Sequence edits in a minibinder against SsgA

The target is the sporulation protein SsgA from Actinomycetes.

Target sequence: MTELIYPATAVLNGQHRVPVSLIYDPADPWAVTLAVGARLWLFARDLLASGVYEPAGHGDVQVRPDTGGAVDAVLVSLSSPSGTAELALPRGTVEALLDAADALVPAGHEEIDWDTEWSHLTEGPAAA

Starting binder sequence: MSEESEKILRDFFGDLMRLLEFAKETGDWEKALEEMLKKYEEKLKVAKEDETRAALARLFIRFEAYVKRRMQ

Structure prediction before any mutation:
């Protein structure tokens, strides 16, 4: 199955336009990746879907709708030990990715093979 | 991956499996998710490498999806 890649221009911290990509891999159907330069940020597909309508998030990624902007956007807050950043993504791009992901792998997945998931982590995520 | 990061991930995975067994035996999926979230946040406080934090996220994302389906 072929991954979905949705490029966009985001606004970083309300100031700078930066290229980003939203990536969905059907082999990892629970997650979405946001690529910002060489940095990759992984978060739940359901978190992104919820964040279009109301604040959602755990850990390093928070998503919320842009309730005060003139531009129809989805705000993604990213955290790391070195600091935080916020990206305003076009809502249309976010919704298009989510619609395509749902068409490709509908919600309601089967069982998770935890031993396989652990093996992927001990062999390195980039090995795929 | 550093030796410290591998230990962080191994400890987290152990907790994940323990909480899955707890939830399967008791039926208390909501409690298992609440506890796993606490563990996730604890590990993020000590996980300094981006790769390690991403690996924690992969495990938590899957755990949350699995558990929420059973809470319905």

All structures and effects described here are predicted by computation, and none has been tested in the laboratory.

Following p.Glu41Asp and p.Tyr66Glu, predicted affinity turns out higher than in the starting design. Binder Tyr66, in helix 3, rests against target Ile112 and Trp114, which Glu66 only grazes, while Asp41 just reaches target Gly59. Binder Lys68 gains a salt bridge to target Asp46, and Glu64 loses its hydrogen bond to target His58. The new charge pair may outweigh the losses, though neither edit can be credited alone. This variant becomes the parent, the design on which further edits are made.

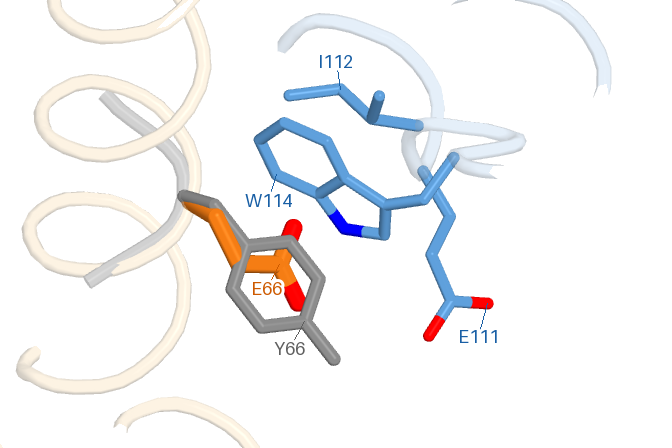
The p.Tyr66Glu site, with the old side chain gray, the new one orange, and target Glu111, Ile112 and Trp114 blue. Throughout, dashed lines are the polar contacts of just the one model drawn; a bond that most other predictions lack is treated as absent in the text.

When p.Glu6Met and p.Ala55Glu are put into the binder, predicted affinity roughly holds. Binder position 55 gives up its contact with target Leu121, which instead meets Met6, Leu9 and Phe13 of binder helix 1. This plausibly offsets the losses, which include the salt bridge from binder Arg58 to target Asp28. The parent is kept.

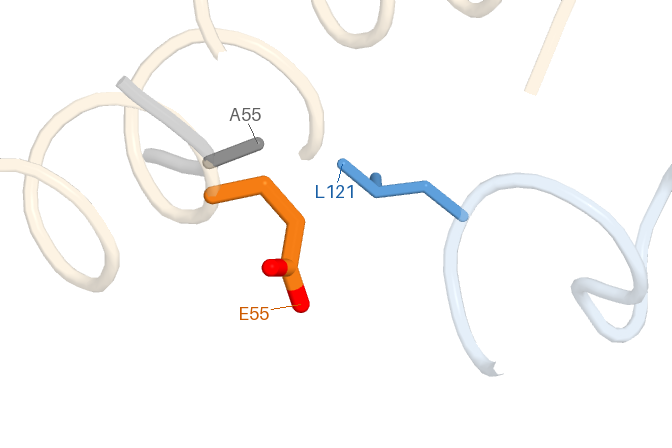
The p.Ala55Glu site beside target Leu121.

Carrying p.Leu37Tyr and p.Ile61Leu, the binder is expected to attach less firmly. Binder position 37 still meets target His58, and Leu61 keeps target Trp30, Leu42, Phe43 and Ala44 while adding Ala31. The contacts do not explain the decline, and neither edit is retained.

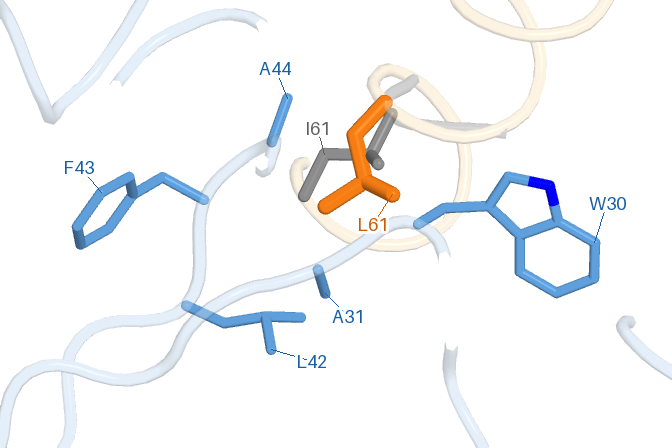
The p.Ile61Leu site with target Trp30, Ala31, Leu42, Phe43 and Ala44.

If we introduce p.Leu44Ala and p.Ala65Met, we see much looser modelled binding. Binder Ala44 cannot reach target Gly59 as leucine does. Met65 keeps the contact with target Trp30, but binder Ile61 loses that ring and Lys68 loses target Asp46. Crowding by methionine, a gap left by leucine, or both may be responsible. The parent stands.

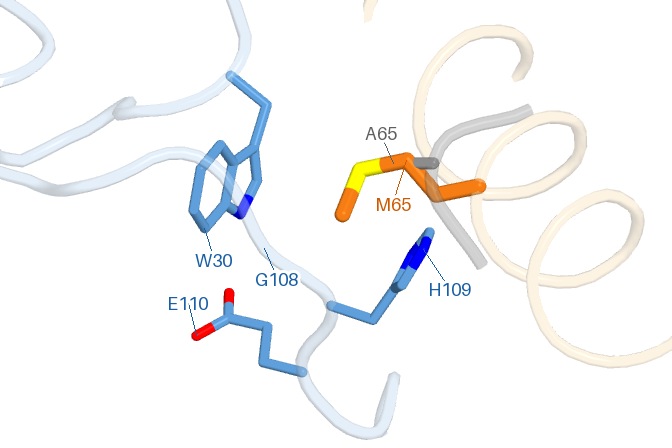
The p.Ala65Met site with target Trp30, Gly108, His109 and Glu110.

Computed affinity following p.Ala54Phe and p.Ile61Val turns out higher. Where binder Ala54 only brushes target Leu42, Phe54 lies against target Leu40, Leu42 and Pro125. The smaller Val61 still covers the patch around target Trp30, and binder Ala57 replaces Arg58 against Leu42. Burial of more nonpolar surface by the ring is a likely cause, although the edits are not separated. Both pass into the new parent.

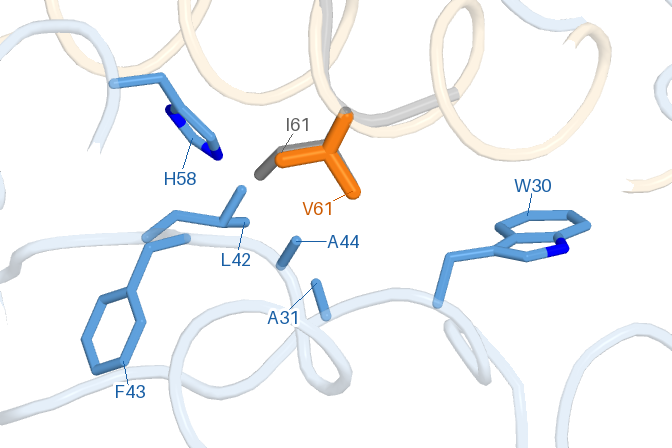
The p.Ile61Val site with target Trp30, Ala31, Leu42, Phe43 and Ala44.

When the binder receives p.Leu16Ala and p.Tyr40Gln, its predicted affinity stays about level. Ala16 loses the contact with target Trp114, and Gln40 only skims target His58 and Gly59, where tyrosine sits against Gly59. Other binder residues still cover Trp114, which may be why shortening Leu16 is tolerated. The parent is unchanged.

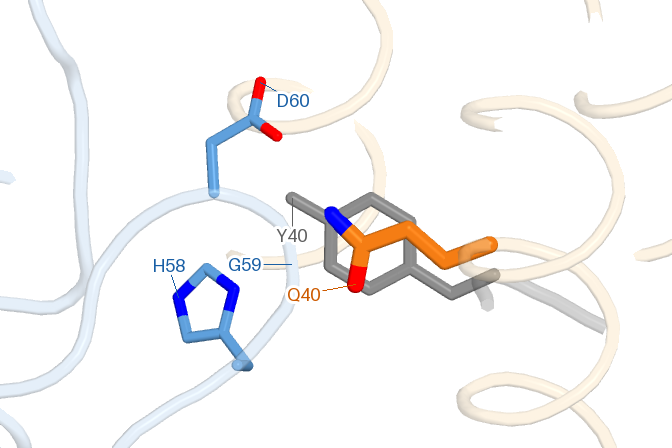
The p.Tyr40Gln site with target His58, Gly59 and Asp60.

With p.Leu20Phe and p.Leu44Val, the binder is predicted to attach less firmly. Phe20, despite its size, makes less contact with target Trp114 than leucine does, and Val44 keeps target Asp60 but loses Gly59. Binder Tyr40 now hydrogen bonds to Asp60, while binder Arg53 loses its salt bridge there and lies near target Arg39. Trading attraction for repulsion probably contributes, and the edits are dropped.

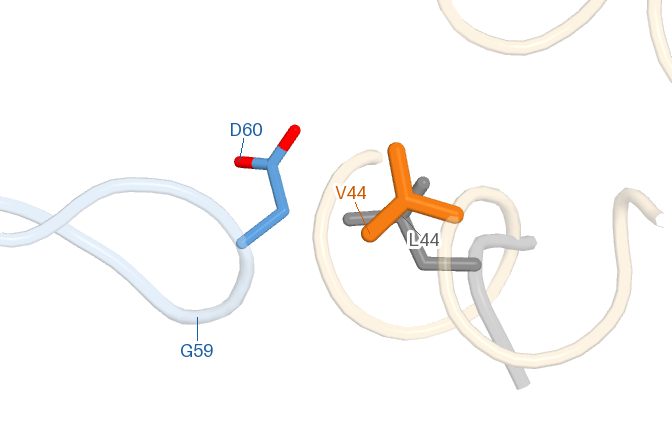
The p.Leu44Val site with target Gly59 and Asp60.

If we introduce p.Asp50Gly and p.Arg62Tyr, the prediction is looser binding. Glycine removes the binder's salt bridge to target Arg39. Tyr62 still lies against target Trp30 and Trp114, but offers a hydrogen bond to target Asp28 in place of arginine's salt bridges to Asp28 and Glu117. Lost charge pairing at either site could explain the result. The parent remains.

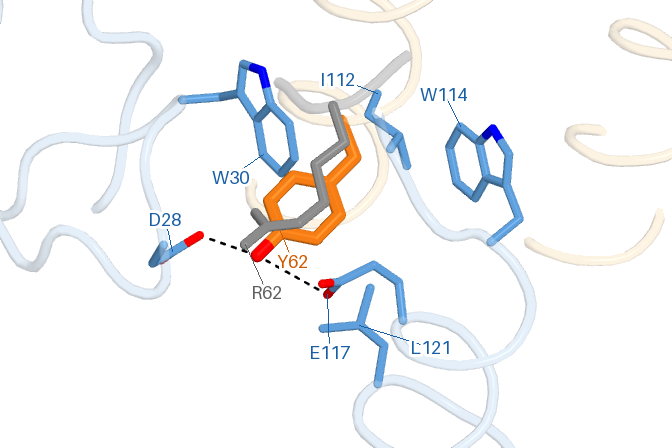
The p.Arg62Tyr site with target Asp28, Trp30, Trp114 and Glu117.

Modelled affinity following p.Tyr40Leu and p.Glu66Tyr turns out lower. Binder Leu40 keeps the contact with target Gly59, and the restored Tyr66 regains target Ile112 and Trp114. However, the salt bridge from binder Lys68 to target Asp46 disappears. Since it arrives with Glu66 and leaves on its reversal, glutamate may help position the lysine. Neither edit is kept.

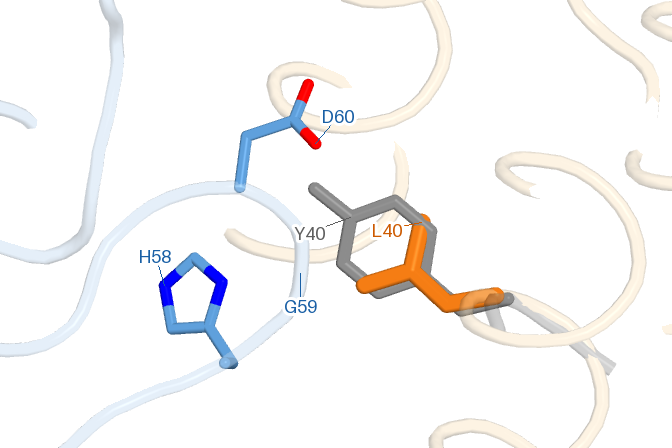
The p.Tyr40Leu site with target His58, Gly59 and Asp60.

When p.Arg10Leu and p.Tyr40Glu go into the binder, predicted affinity rises. Glu40 exchanges tyrosine's contact with target Gly59 for a hydrogen bond to His58. Leu10 meets target Trp118 as arginine does, binder Leu9 shifts from Trp118 to target Leu121, and Phe13 adds target Glu117 and Leu121. The hydrogen bond and a more nonpolar face on helix 1 may each help, even though binder Arg58 loses target Asp28. This variant becomes the parent.

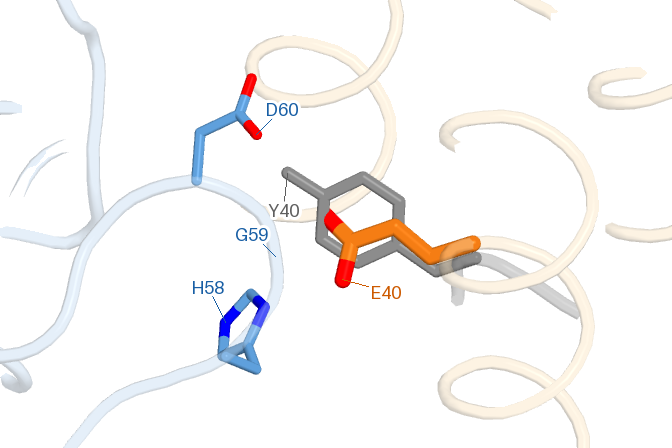
The p.Tyr40Glu site with target His58, Gly59 and Asp60.

Bearing p.Phe60Tyr and p.Gln72Arg, the binder is expected to hold the target less firmly. Tyr60 stays against target His58, but Arg72 forfeits glutamine's hydrogen bond to target His109 and scarcely reaches Gly108. Binder Arg58 and Val61 also leave target Leu42. These losses seem to outweigh a new hydrogen bond from binder Glu40 to the backbone of target Gly59, and the parent is kept.

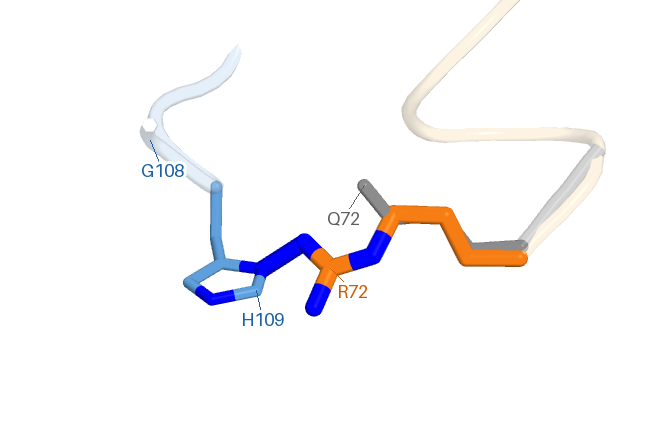
The p.Gln72Arg site with target Gly108 and His109.

If we make p.Glu40Asp and p.Arg53Lys, we see far looser computed binding. Both edits preserve charge, yet neither new residue keeps a stable contact. Asp40 loses the hydrogen bond to target His58, and Lys53 loses the salt bridge to target Asp60 along with contacts to Ser80 and Pro81. Reach and the shape of the charged group appear to matter here. Both edits are discarded.

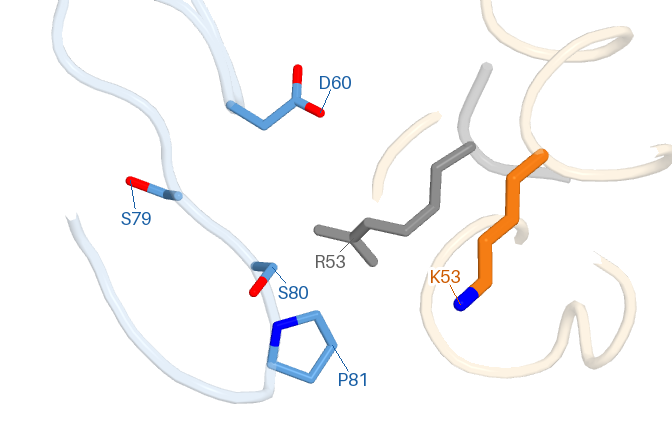
The p.Arg53Lys site with target Asp60, Ser79, Ser80 and Pro81.

Predicted affinity following p.Asp41Ala and p.Arg62Gly turns out much lower. Binder position 41 has no lasting target contact before or after, so suspicion falls on Gly62. It gives up arginine's salt bridges to target Asp28 and Glu117 and nearly all contact with Trp30, Ile112 and Trp114. Glycine may also destabilize the helix. The parent stands.

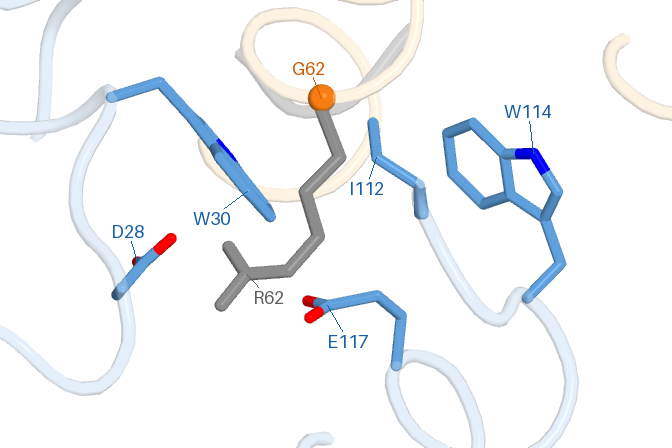
The p.Arg62Gly site with target Asp28, Trp30, Ile112, Trp114 and Glu117.

When p.Arg58Phe and p.Val61Met are put into the binder, expected affinity falls sharply. In the parent, Arg58 touches target Leu42 and pairs with Glu117, while Val61 fills the patch around target Trp30. The variant cannot be placed reliably on the target, so its contacts are unknown, and excess bulk or lost charge is only a conjecture. It is set aside.

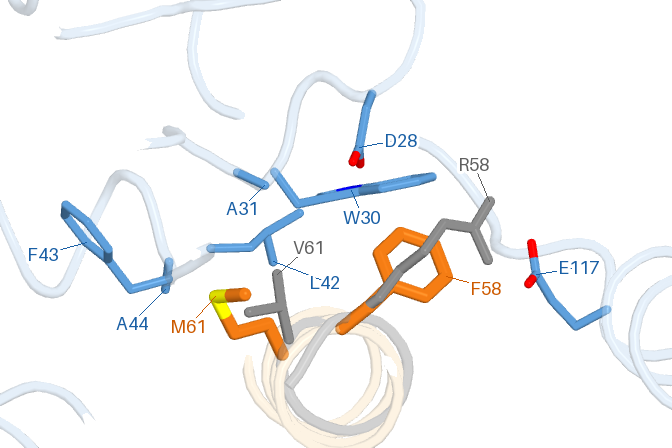
The p.Arg58Phe and p.Val61Met variant laid onto the parent's pose, with target Asp28, Trp30, Leu42 and Glu117.

Carrying p.Arg53Val and p.Arg62Tyr, the binder is predicted to attach far less firmly. Val53 still touches target Asp60 and Pro81, and Tyr62 keeps arginine's neighbours and hydrogen bonds to target Asp28. Neither can form a salt bridge, which suggests that contact alone cannot replace positive charge at these acidic sites. The parent is retained.

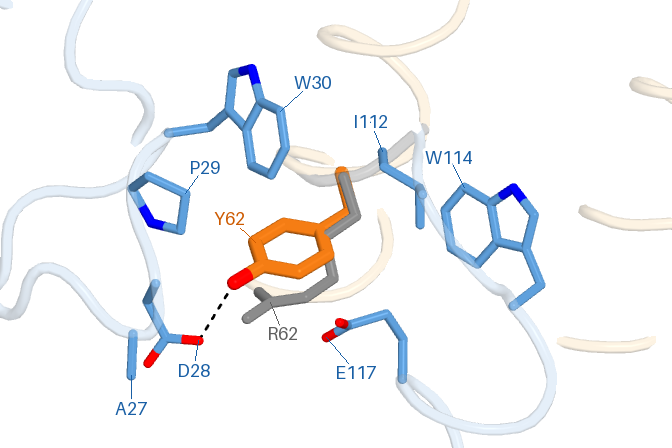
The p.Arg62Tyr site with target Asp28, Trp30, Ile112, Trp114 and Glu117.

If we introduce p.Leu44Asn and p.Phe60His, modelled binding becomes much looser. Asn44 leaves target Gly59 and only grazes Asp60, while His60 loses phenylalanine's contact with target His58. Binder Glu40 also releases His58, and Arg53 leaves target Asp60 to lie near the like-charged Arg39. Nonpolar packing against this part of the target may support the polar bonds around it. Neither edit is adopted.

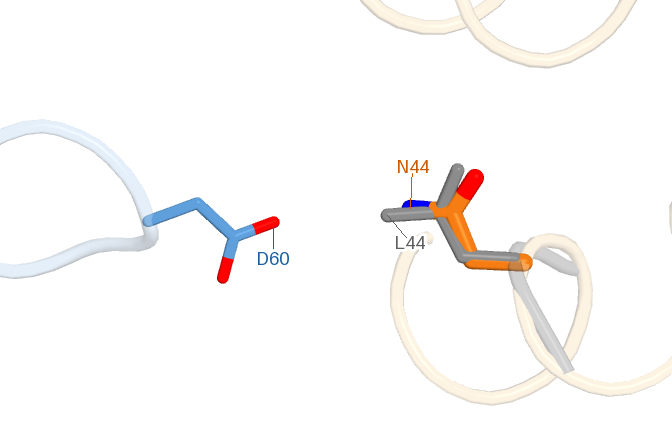
The p.Leu44Asn site beside target Asp60, with the parent laid onto the variant's pose.

Computed affinity following p.Glu25Lys and p.Arg69Ser is essentially unchanged. Binder position 25 does not engage the target with either charge. Ser69 keeps arginine's contact with target His109 and loses that with Glu111, which therefore seems to contribute little. The parent stays.

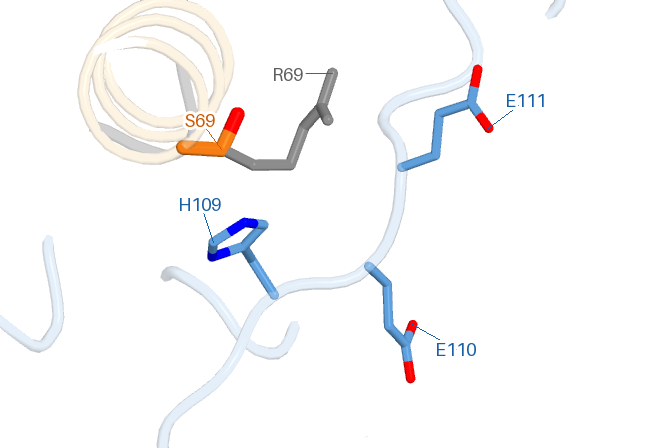
The p.Arg69Ser site with target His109, Glu110 and Glu111.

When the binder takes p.Arg53Lys and p.Arg69Lys, predicted affinity falls steeply. Lys69 leaves target His109 but gains a salt bridge to Glu111 and a hydrogen bond to the Glu110 backbone. Lys53 again loses target Asp60, Ser80 and Pro81, and binder Glu40 loses target His58. Both variants containing Lys53 fare much worse, making it the likelier cause, although it is never tested alone. The edits are dropped.

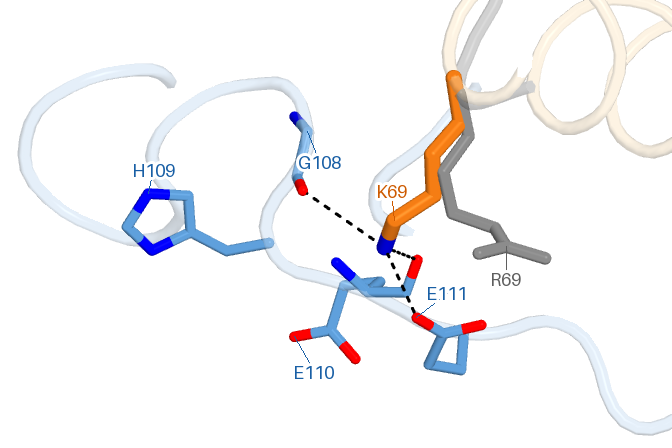
The p.Arg69Lys site with target Gly108, His109, Glu110 and Glu111.

The best design overall is the last parent, which carries p.Arg10Leu, p.Tyr40Glu, p.Glu41Asp, p.Ala54Phe, p.Ile61Val and p.Tyr66Glu. It is predicted to bind far better than the starting design, and its interface is modelled with confidence.

Final binder sequence: MSEESEKILLDFFGDLMRLLEFAKETGDWEKALEEMLKKEDEKLKVAKEDETRFALARLFVRFEAEVKRRMQ

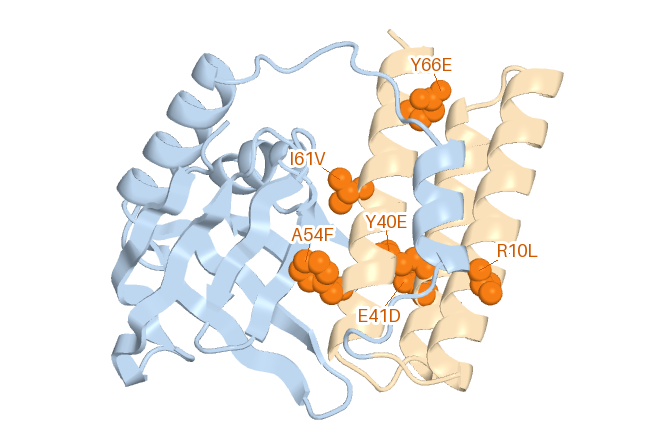
The whole final complex, with the target pale blue, the binder pale orange, and side chains that differ from the start as orange spheres.

The predictions favor a binder whose helix 3 combines arginines with a fitted nonpolar face, although paired edits make each residue's role an inference. Binder Arg53 pairs with target Asp60, and binder Arg62 bridges target Asp28 and Glu117 while lying against Trp30 and Trp114. Between them, the favored combination is an aromatic residue at binder position 54, over target Leu40 and Leu42, and a compact valine at 61, with the small Ala65 alongside at target Trp30.

Around target His58 and Gly59, the predictions favor binder Glu40 for hydrogen bonding and Leu44 and Phe60 for packing. They also favor nonpolar residues on helix 1, including Leu10 and Phe13, facing target Trp114, Trp118 and Leu121, and binder Glu66 together with the bridge from Lys68 to target Asp46. Binder positions 16, 25 and 69 appear more tolerant. The predictions argue against replacing Arg62 or Arg53, the latter even with lysine, against smaller or polar residues at 44, and against methionine at 61 or 65.